# Reading a nanobody's interface with a GntR family regulator

The target is a transcriptional regulator of the GntR family, a widespread group of bacterial DNA-binding proteins. The site considered here combines an alanine-rich helical surface with loops from nearer the start of the chain, and the binder is a 125-residue nanobody.

Target sequence: MNQASRPQSVDTAPATGRASDAIVSQIQQRILSGELAHNSPLPSERDLMEQFSASRTVIREAVAALASRGFLEAKPRYRPIVRKPGYDTALNSVGSIVELMLRQEDGVRSLFQARVFVERGLVRDAATSATREDIAALKDALAANERAIPESDAFFATDVAFHGVLYRIPQNPLFPTLHAAYASWLAPHWCQMLRSPERNQVNFASHQAIYTAILERDPDAAEEALVTHLDTAWNHVRETFGLD

Starting nanobody: EVQLVESGGGLVQPGGSLRLSCAASGFTFSDAWMSWVRQAPGKGLEWIGRIFQAGYTDYNPSLKSLVTISRDNSKNTLYLQMNSLRAEDTATYYCARFSKSNVAIYYDVGGLEYWGQGTTVTVSS

The predicted pose of the binder on its target:
């Protein structure tokens, strides 16, 4: 029977069953879950081939599919960079609001007052509800902040980290996002302010007072220590930028 | 174009030492905050430490006694010295540049924007 059309092949690769589709699904889940961090490199082609027991061609198909879906940013001569959907957009949106507020009369004062309002609540909550693990995280951040006193760039980074623990204690993802927006706004202004080991020592002592009040489970003392700390910081901002 | 190229990986016996290098180009290295990160097979990313522009270092407490980070700004090179290596130190080691605008986005790896391709260290007898 030599007139037969092409031999009928078995369809072994439905749209959802292709080897590359399974790899795409698994990598996508690791990105969404945070196992593959935003802005981190995707594992190498060799590592992925080994992990999935797949050919280079199959891995390249999966990577291309992930890139077309917006989960990876391709860079020539570098491994693709993981891009969690919406991550940069959310941070940019809060930062745009902060920039808009800075254009208004008394905008700097309003942003600072908002920070004080939020952090007063955070520190009272920490004094009441922080777990042993939270207390340990504060202690570690405080120790790093102390070691950084002689070096102002490291002191700034560890200052941000100490306050960041307070934003994470409630286990509500909105607060870390808000902290990131504040820190992003503060970074350029903080670099313009006079910084010295002497001023760093004063700020460290304020952080220590906040930590001690939290450790002692005294929300009124914690709030007082925080407000005093931020009031000192506000006076430096006013003096530096000529504000009332 | 930012480039970070790690080197110095390979096979080492338990108890041995190894020094990794990271050659940097495409940016002002002397102004940058730099980090080392590792990833053991099948595990997540583990932050090792960072070094600020003036040489101050901050380490993962669980690794502090095993590692030393240094930099040579005249050679645009970041170093990781590892001593008393164990099988659990088998990993791919990455250097990365920290974005100062991301200073609040979590301690470990979240603020790192530019990564090298990694160099593999295998600790095996």
């Amino acid at each position: 029977m030599n007139q037969a059309s092409r031999p009928q092949s078995v369809d072994t690769a439905p749209a959802t069953g292709r080897a590359s589709d399974a790899i795409v699904s698994q990598i996508q889940q690791r990105i969404l879950s945070g196992e593959l961090a935003h802005n981190s490199p995707l594992p190498s082609e060799r590592d992925l081939m080994e992990q999935f027991s797949a050919s280079r061609t199959v891995i390249r198909e999966a990577v291309a599919a992930l890139a077309s879906r917006g989960f990876l940013e391709a860079k020539p001569r570098y491994r693709p960079i993981v891009r969690k959907p919406g991550y940069d957009t959310a941070l940019n949106s809060v930062g745009s609001i902060v920039e808009l507020m800075l254009r208004q009369e008394d905008g700097v004062r309003s942003l600072f007052q908002a920070r004080v309002f939020v952090e007063r609540g955070l520190v009272r909550d920490a004094a009441t509800s922080a777990t042993r693990e939270d207390i340990a995280a504060l202690k570690d951040a405080l120790a790093a902040n102390e070691r950084a006193i002689p070096e102002s760039d490291a002191f700034f980074a560890t200052d941000v980290a100490f306050h960041g623990v307070l934003y994470r204690i409630p286990q509500n993802p909105l607060f870390p996002t808000l902290h990131a927006a504040y820190a992003s706004w503060l970074a350029p202004h903080w670099c313009q302010m006079l910084r010295s080991p002497e001023r760093n020592q004063v700020n460290f002592a304020s952080h220590q007072a906040i930590y001690t009040a939290i450790l002692e489970r005294d929300p009124d003392a914690a709030e007082e220590a925080l407000v005093t700390h931020l009031d000192t910081a506000w006076n430096h901002v006013r003096e530096t930028f000529g504000l009332d | 174009e930012v480039q970070l190229v790690e080197s110095g990986g390979g096979l080492v016996q338990p108890g041995g030492s190894l020094r990794l290098s990271c050659a940097a180009s495409g940016f002002t290295f002397s102004d940058a905050w730099m980090s080392w990160v590792r990833q053991a097979p099948g595990k997540g990313l583990e932050w090792i430490g960072r070094i600020f522009q003036a040489g101050y270092t901050d380490y993962n407490p669980s690794l502090k006694s095993l590692v030393t980070i240094s930099r040579d700004n005249s050679k645009n090179t970041l170093y990781l010295q590892m001593n008393s290596l164990r099988a659990e130190d088998t990993a791919t080691y990455y250097c990365a540049r920290f974005s100062k605008s991301n200073v609040a986005i979590y301690y470990d790896v979240g603020g790192l924007e530019y990564w090298g391709q990694g160099t593999t260290v295998t600790v095996s007898s």

Every structure and binding effect described here is computed, and none has been measured. Residues are numbered sequentially along each chain, without an antibody numbering scheme.

In the starting model, the nanobody's CDR1 and CDR2 loops meet the target between Arg147 and Ala157, while CDR3 lies against target residues including Phe156, Val160 and Ala180. The framework reaches the target's loops around Asn39 and Arg77. Each mutant is made from and compared with the current lead, the best design up to that point.

## CDR2 and the surface around target Glu151

The replacement Tyr56Gln, in CDR2, gives a predicted loss in binding. The original ring rests against the target's Arg147, Glu151 and Ala154, whereas the mutant cannot be placed reliably on the target. Its new contacts are therefore unknown, but a flexible, polar amide may be a poor partner for an alanine methyl group and the hydrocarbon stems of charged side chains.

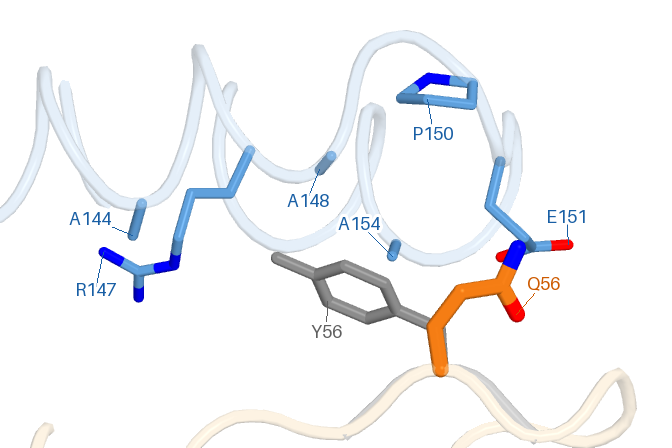
Tyr56Gln is overlaid on the earlier pose near target Arg147, Glu151 and Ala154, with the old side chain gray, the new one orange and target residues blue. These views use one predicted model apiece and draw its polar contacts as dashes; the text counts only contacts that most of the models share.

Pairing Gln53Tyr in CDR2 with Glu113Ser in CDR3 also produces a predicted loss. In the current lead, Gln53 lies against target Asp153 and hydrogen-bonds to it, while Glu113 only grazes target Asn39. The mutant has no dependable pose. A bulky ring might disturb the bond to Asp153, but the loss cannot be assigned to either replacement alone.

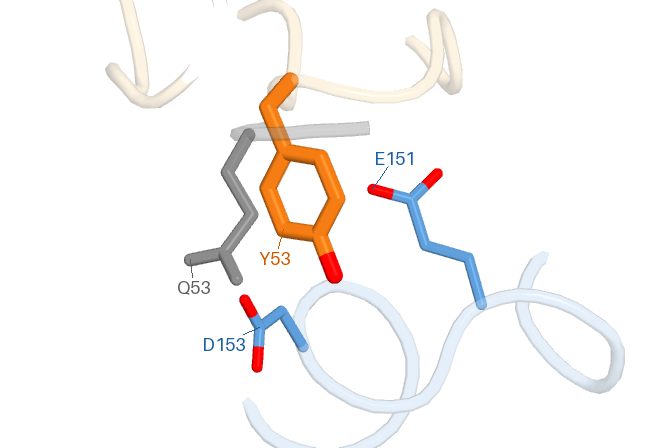
Gln53Tyr is shown with target Glu151 and Asp153.

With Tyr56Asp, the predicted loss is large. Again there is no trustworthy model of the new contacts. Aspartate removes the ring and would put a negative charge near target Glu151, so poorer packing and repulsion could both contribute.

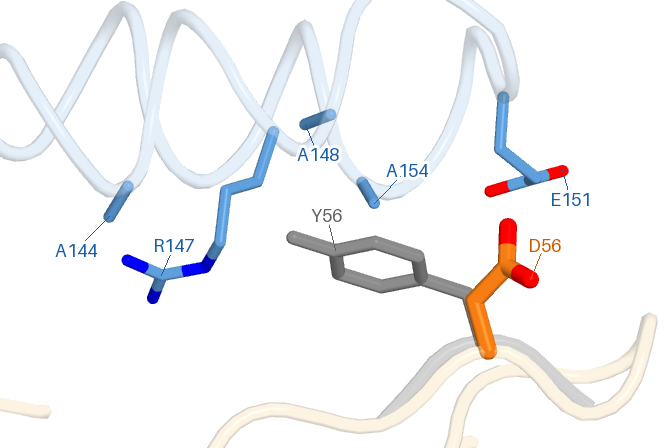
Tyr56Asp is overlaid on the earlier pose beside target Arg147, Glu151 and Ala154.

Tyr56Gly likewise brings a large predicted loss, and the mutant's placement is uncertain. Glycine has no side chain to cover the patch that tyrosine occupies, and it may also loosen the loop.

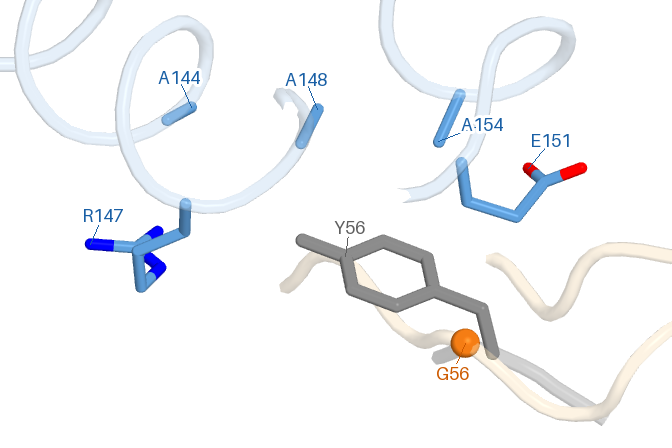
Tyr56Gly is shown with target Arg147, Glu151 and Ala154.

Tyr56Val yields a predicted gain and becomes the current lead. The nanobody shifts, and valine sits against the target's Ala148, Glu151 and Ala154, giving up tyrosine's contact with Arg147. Binder residues Gln53, Ala54 and Val56 all acquire backbone hydrogen bonds to Glu151. A reasonable inference is that this compact side chain lets the loop settle while supplying the nonpolar surface that glutamine, aspartate and glycine largely lack.

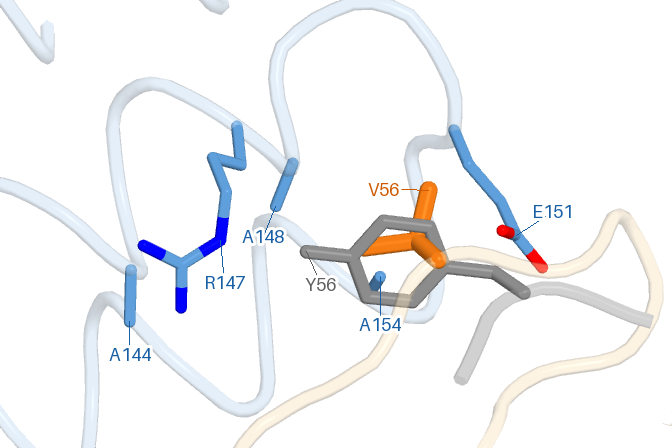
Tyr56Val is shown with target Ala148, Glu151 and Ala154.

One position earlier, Gly55Asn causes a large predicted loss. Gly55 makes only glancing contact with target Glu151, and the mutant has no reliable pose, so direct contacts do not explain the result. Glycine readily adopts backbone angles that strain most residues, and this loop may depend on that freedom.

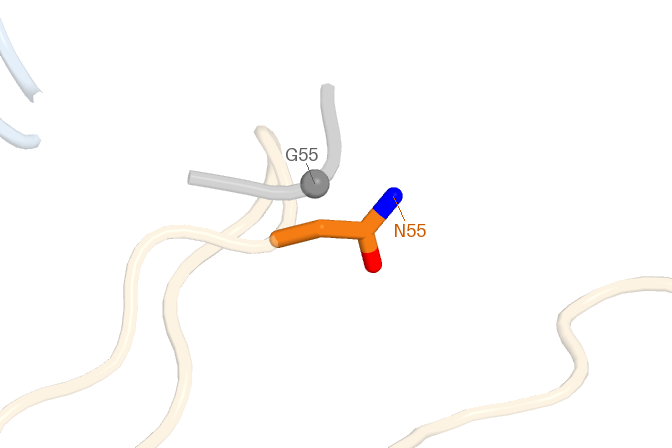
Gly55Asn is shown with no target residue close enough to be drawn.

## CDR3 and the helical surface

Asp108Thr leaves predicted binding essentially unchanged and is not kept. Neither side chain holds a consistent contact with the target, which fits the indifference to removing a charge at this point in CDR3.

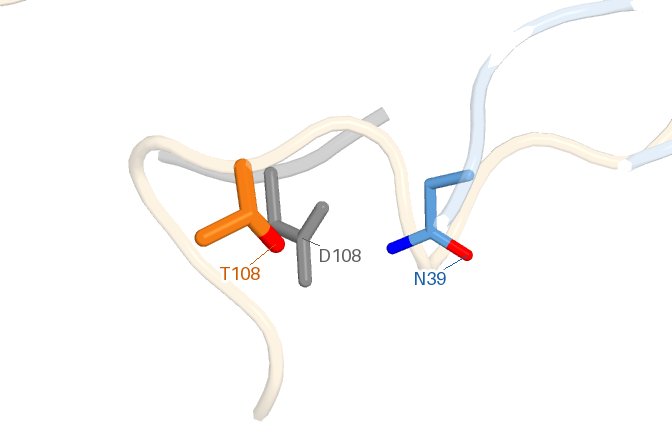
Asp108Thr is shown with target Asn39.

Ile105Tyr gives a predicted gain and joins Val56 in the current lead. Isoleucine has no lasting target contact, but tyrosine lies against the target's Tyr87 and Ala180 and hydrogen-bonds to Tyr87. Its longer reach, broad ring and polar tip appear to suit this spot.

The pose also moves. Binder Asp58 gains a salt bridge to target Arg147, and binder Tyr106 comes against target Ala157 and Thr158. Meanwhile, binder Val56 leaves target Ala148, and a salt bridge between binder Lys64 and target Asp140 disappears. The gain may thus reflect more than the new ring's own contacts.

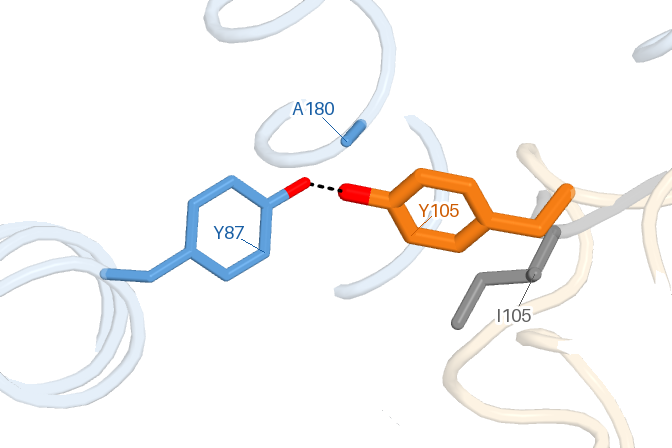
Ile105Tyr is shown with target Tyr87 and Ala180.

## CDR1 and CDR2 beside target Asp153

The CDR2 replacement Gly55Asp results in a large predicted loss. Where glycine brushes target Glu151, aspartate finds no stable partner. Its neighbors suffer too: binder Phe52 and Gln53 stop packing against target Asp153, and Gln53 loses its backbone hydrogen bond to Glu151. Repulsion from this acidic patch is possible, but neutral asparagine also fares badly, so a need for glycine's small size or flexibility better fits both mutants.

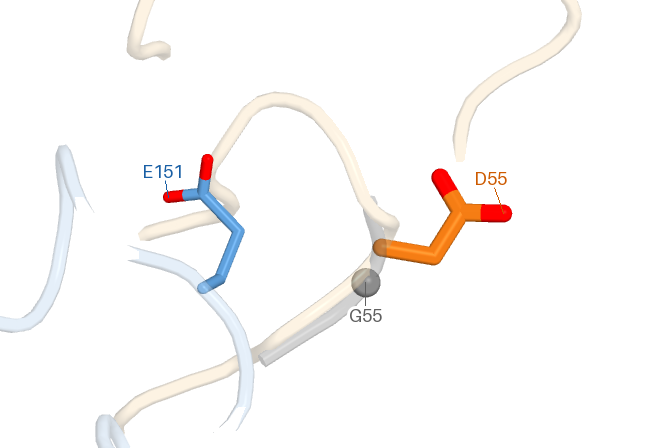
Gly55Asp is shown with target Glu151.

In CDR1, Trp33Met leads to a large predicted loss as well. Tryptophan covers the target's Asp153 and Ala157, while methionine keeps no steady hold on the target. As the nanobody shifts, its Gln53 loses both packing and a hydrogen bond with Asp153, and its Asp58 loses the salt bridge to target Arg147, although the bridge from binder Lys64 to target Asp140 returns. The rigid indole probably braces the neighboring loop in a way that a slender, flexible side chain cannot.

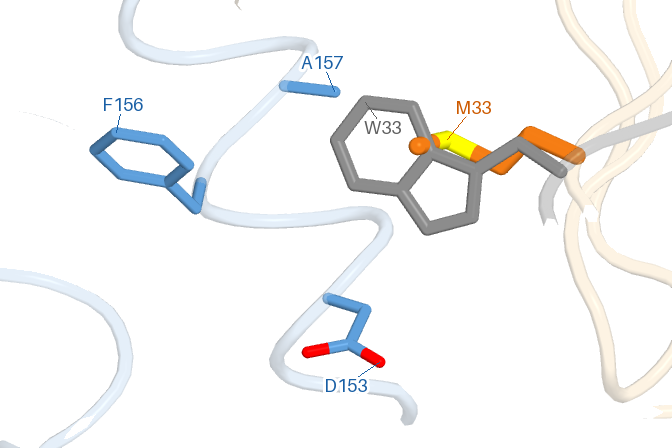
Trp33Met is shown with target Asp153, Phe156 and Ala157.

## CDR3 from target Asn39 to Ala161

Gly110Ser makes no appreciable difference to predicted binding, so glycine stays. Both residues form a backbone hydrogen bond to target Asn39, and serine adds a hydrogen bond to target Tyr87. Polar groups must give up bonds with water to pair with each other, which may be why the addition brings no net benefit.

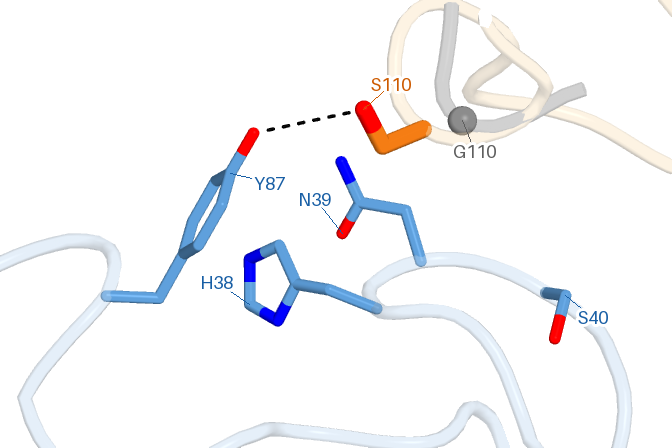
Gly110Ser is shown with target His38, Asn39, Ser40 and Tyr87.

For Tyr106Trp, the outcome is a predicted loss. Tyrosine spans the target's Ala157, Thr158 and Ala161, but tryptophan retains only Ala161, and binder Gln53 no longer rests against target Asp153. The larger ring system seems to fit less well along this helix, so extra bulk here buys less contact.

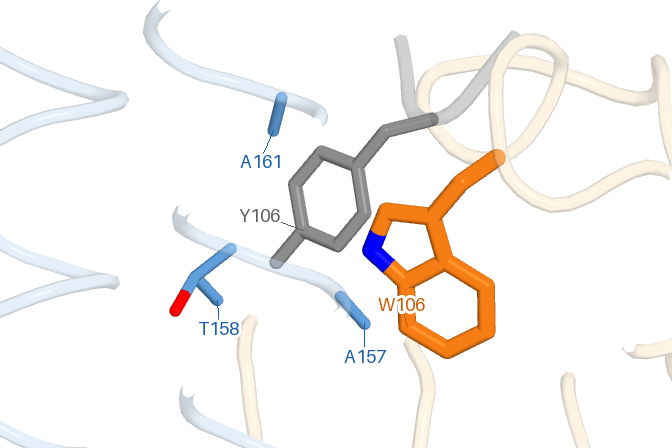
Tyr106Trp is shown with target Ala157, Thr158 and Ala161.

## CDR2 from target Arg147 to Ala154

Together, Gln53Pro and Val56Tyr produce a predicted gain, and both pass into the current lead. Proline still lies against target Asp153 but gives up Gln53's hydrogen bonds to Glu151 and Asp153. Tyrosine, the starting residue at position 56, keeps valine's packing against target Glu151 and Ala154 and its backbone hydrogen bond to Glu151, and also reaches Arg147 and Ala148.

Elsewhere, binder Trp33 gains contact with target Phe156, and binder Phe52 with Glu151. The salt bridge from binder Asp58 to Arg147 is lost, as is the contact between binder Tyr106 and target Ala161. Proline may stiffen the loop in a shape that accommodates the ring, but neither replacement is tested alone in this background. Since valine outranks tyrosine in the starting design, the preference at position 56 may depend on its surroundings.

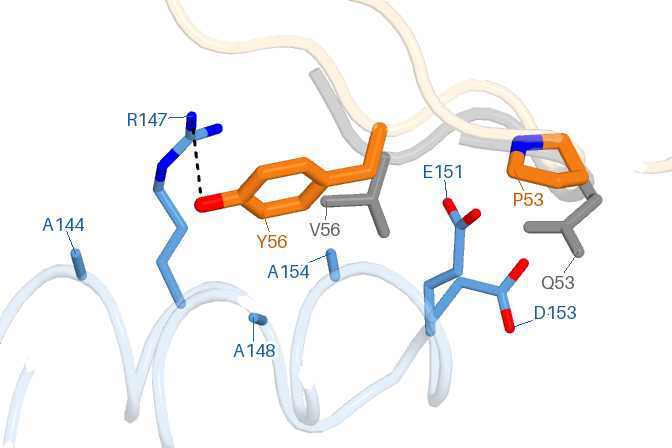
Gln53Pro and Val56Tyr are shown with target Arg147, Ala148, Glu151, Asp153 and Ala154.

## CDR3 beside target Ala37

Val109Ile is about neutral for predicted binding and is not carried forward. Valine skims the target's Ala37 and His38, and isoleucine skims only Ala37. The extra carbon apparently finds little to fill at this edge of the interface.

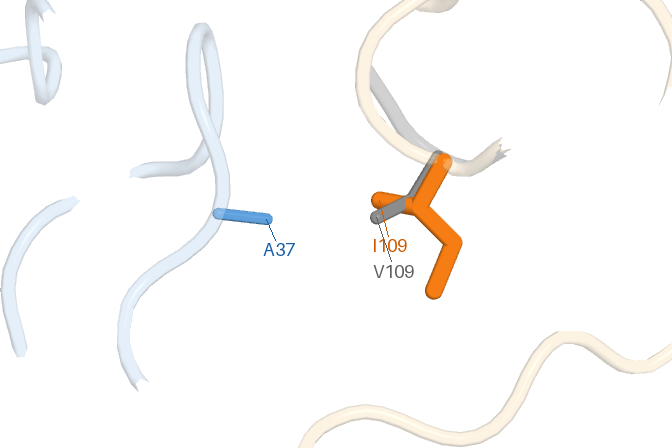
Val109Ile is shown with target Ala37.

## The whole interface

The best design overall is the mutant that combines Gln53Pro and Val56Tyr with the earlier Ile105Tyr. Because position 56 returns to tyrosine, it differs from the start only by Gln53Pro and Ile105Tyr. Its predicted gain over the start is large, and its interface is modelled with moderate confidence.

Final nanobody: EVQLVESGGGLVQPGGSLRLSCAASGFTFSDAWMSWVRQAPGKGLEWIGRIFPAGYTDYNPSLKSLVTISRDNSKNTLYLQMNSLRAEDTATYYCARFSKSNVAYYYDVGGLEYWGQGTTVTVSS

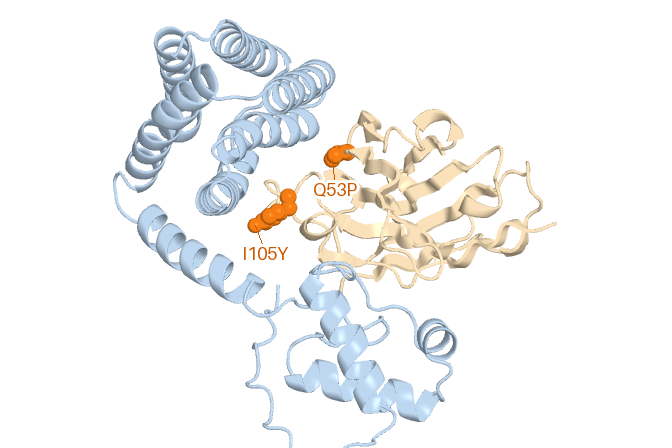
The final complex is shown with the target pale blue, the binder pale orange and the side chains that differ from the start as orange spheres.

Against this target, the predictions favor aromatic side chains fitted to the alanine-rich helices. These are binder Trp33 over target Asp153, Phe156 and Ala157, binder Tyr105 reaching target Tyr87 and Ala180, and binder Tyr106 beside Ala157. In CDR2, they favor glycine at 55 and a side chain with ample nonpolar surface at 56, either valine alongside Gln53 or, in the best design, tyrosine alongside Pro53, with backbone hydrogen bonds to target Glu151. Binder Phe52 and Val103 and the framework residues Glu1, Tyr94 and Trp115 also support the modelled interface, although no mutant tests them.

The predictions argue against glutamine, aspartate or glycine at binder position 56, asparagine or aspartate at 55, methionine at 33 and tryptophan at 106, as well as Tyr53 paired with Ser113. Positions 108, 109 and 110 tolerate the modest replacements tried, with no clear predicted gain or loss.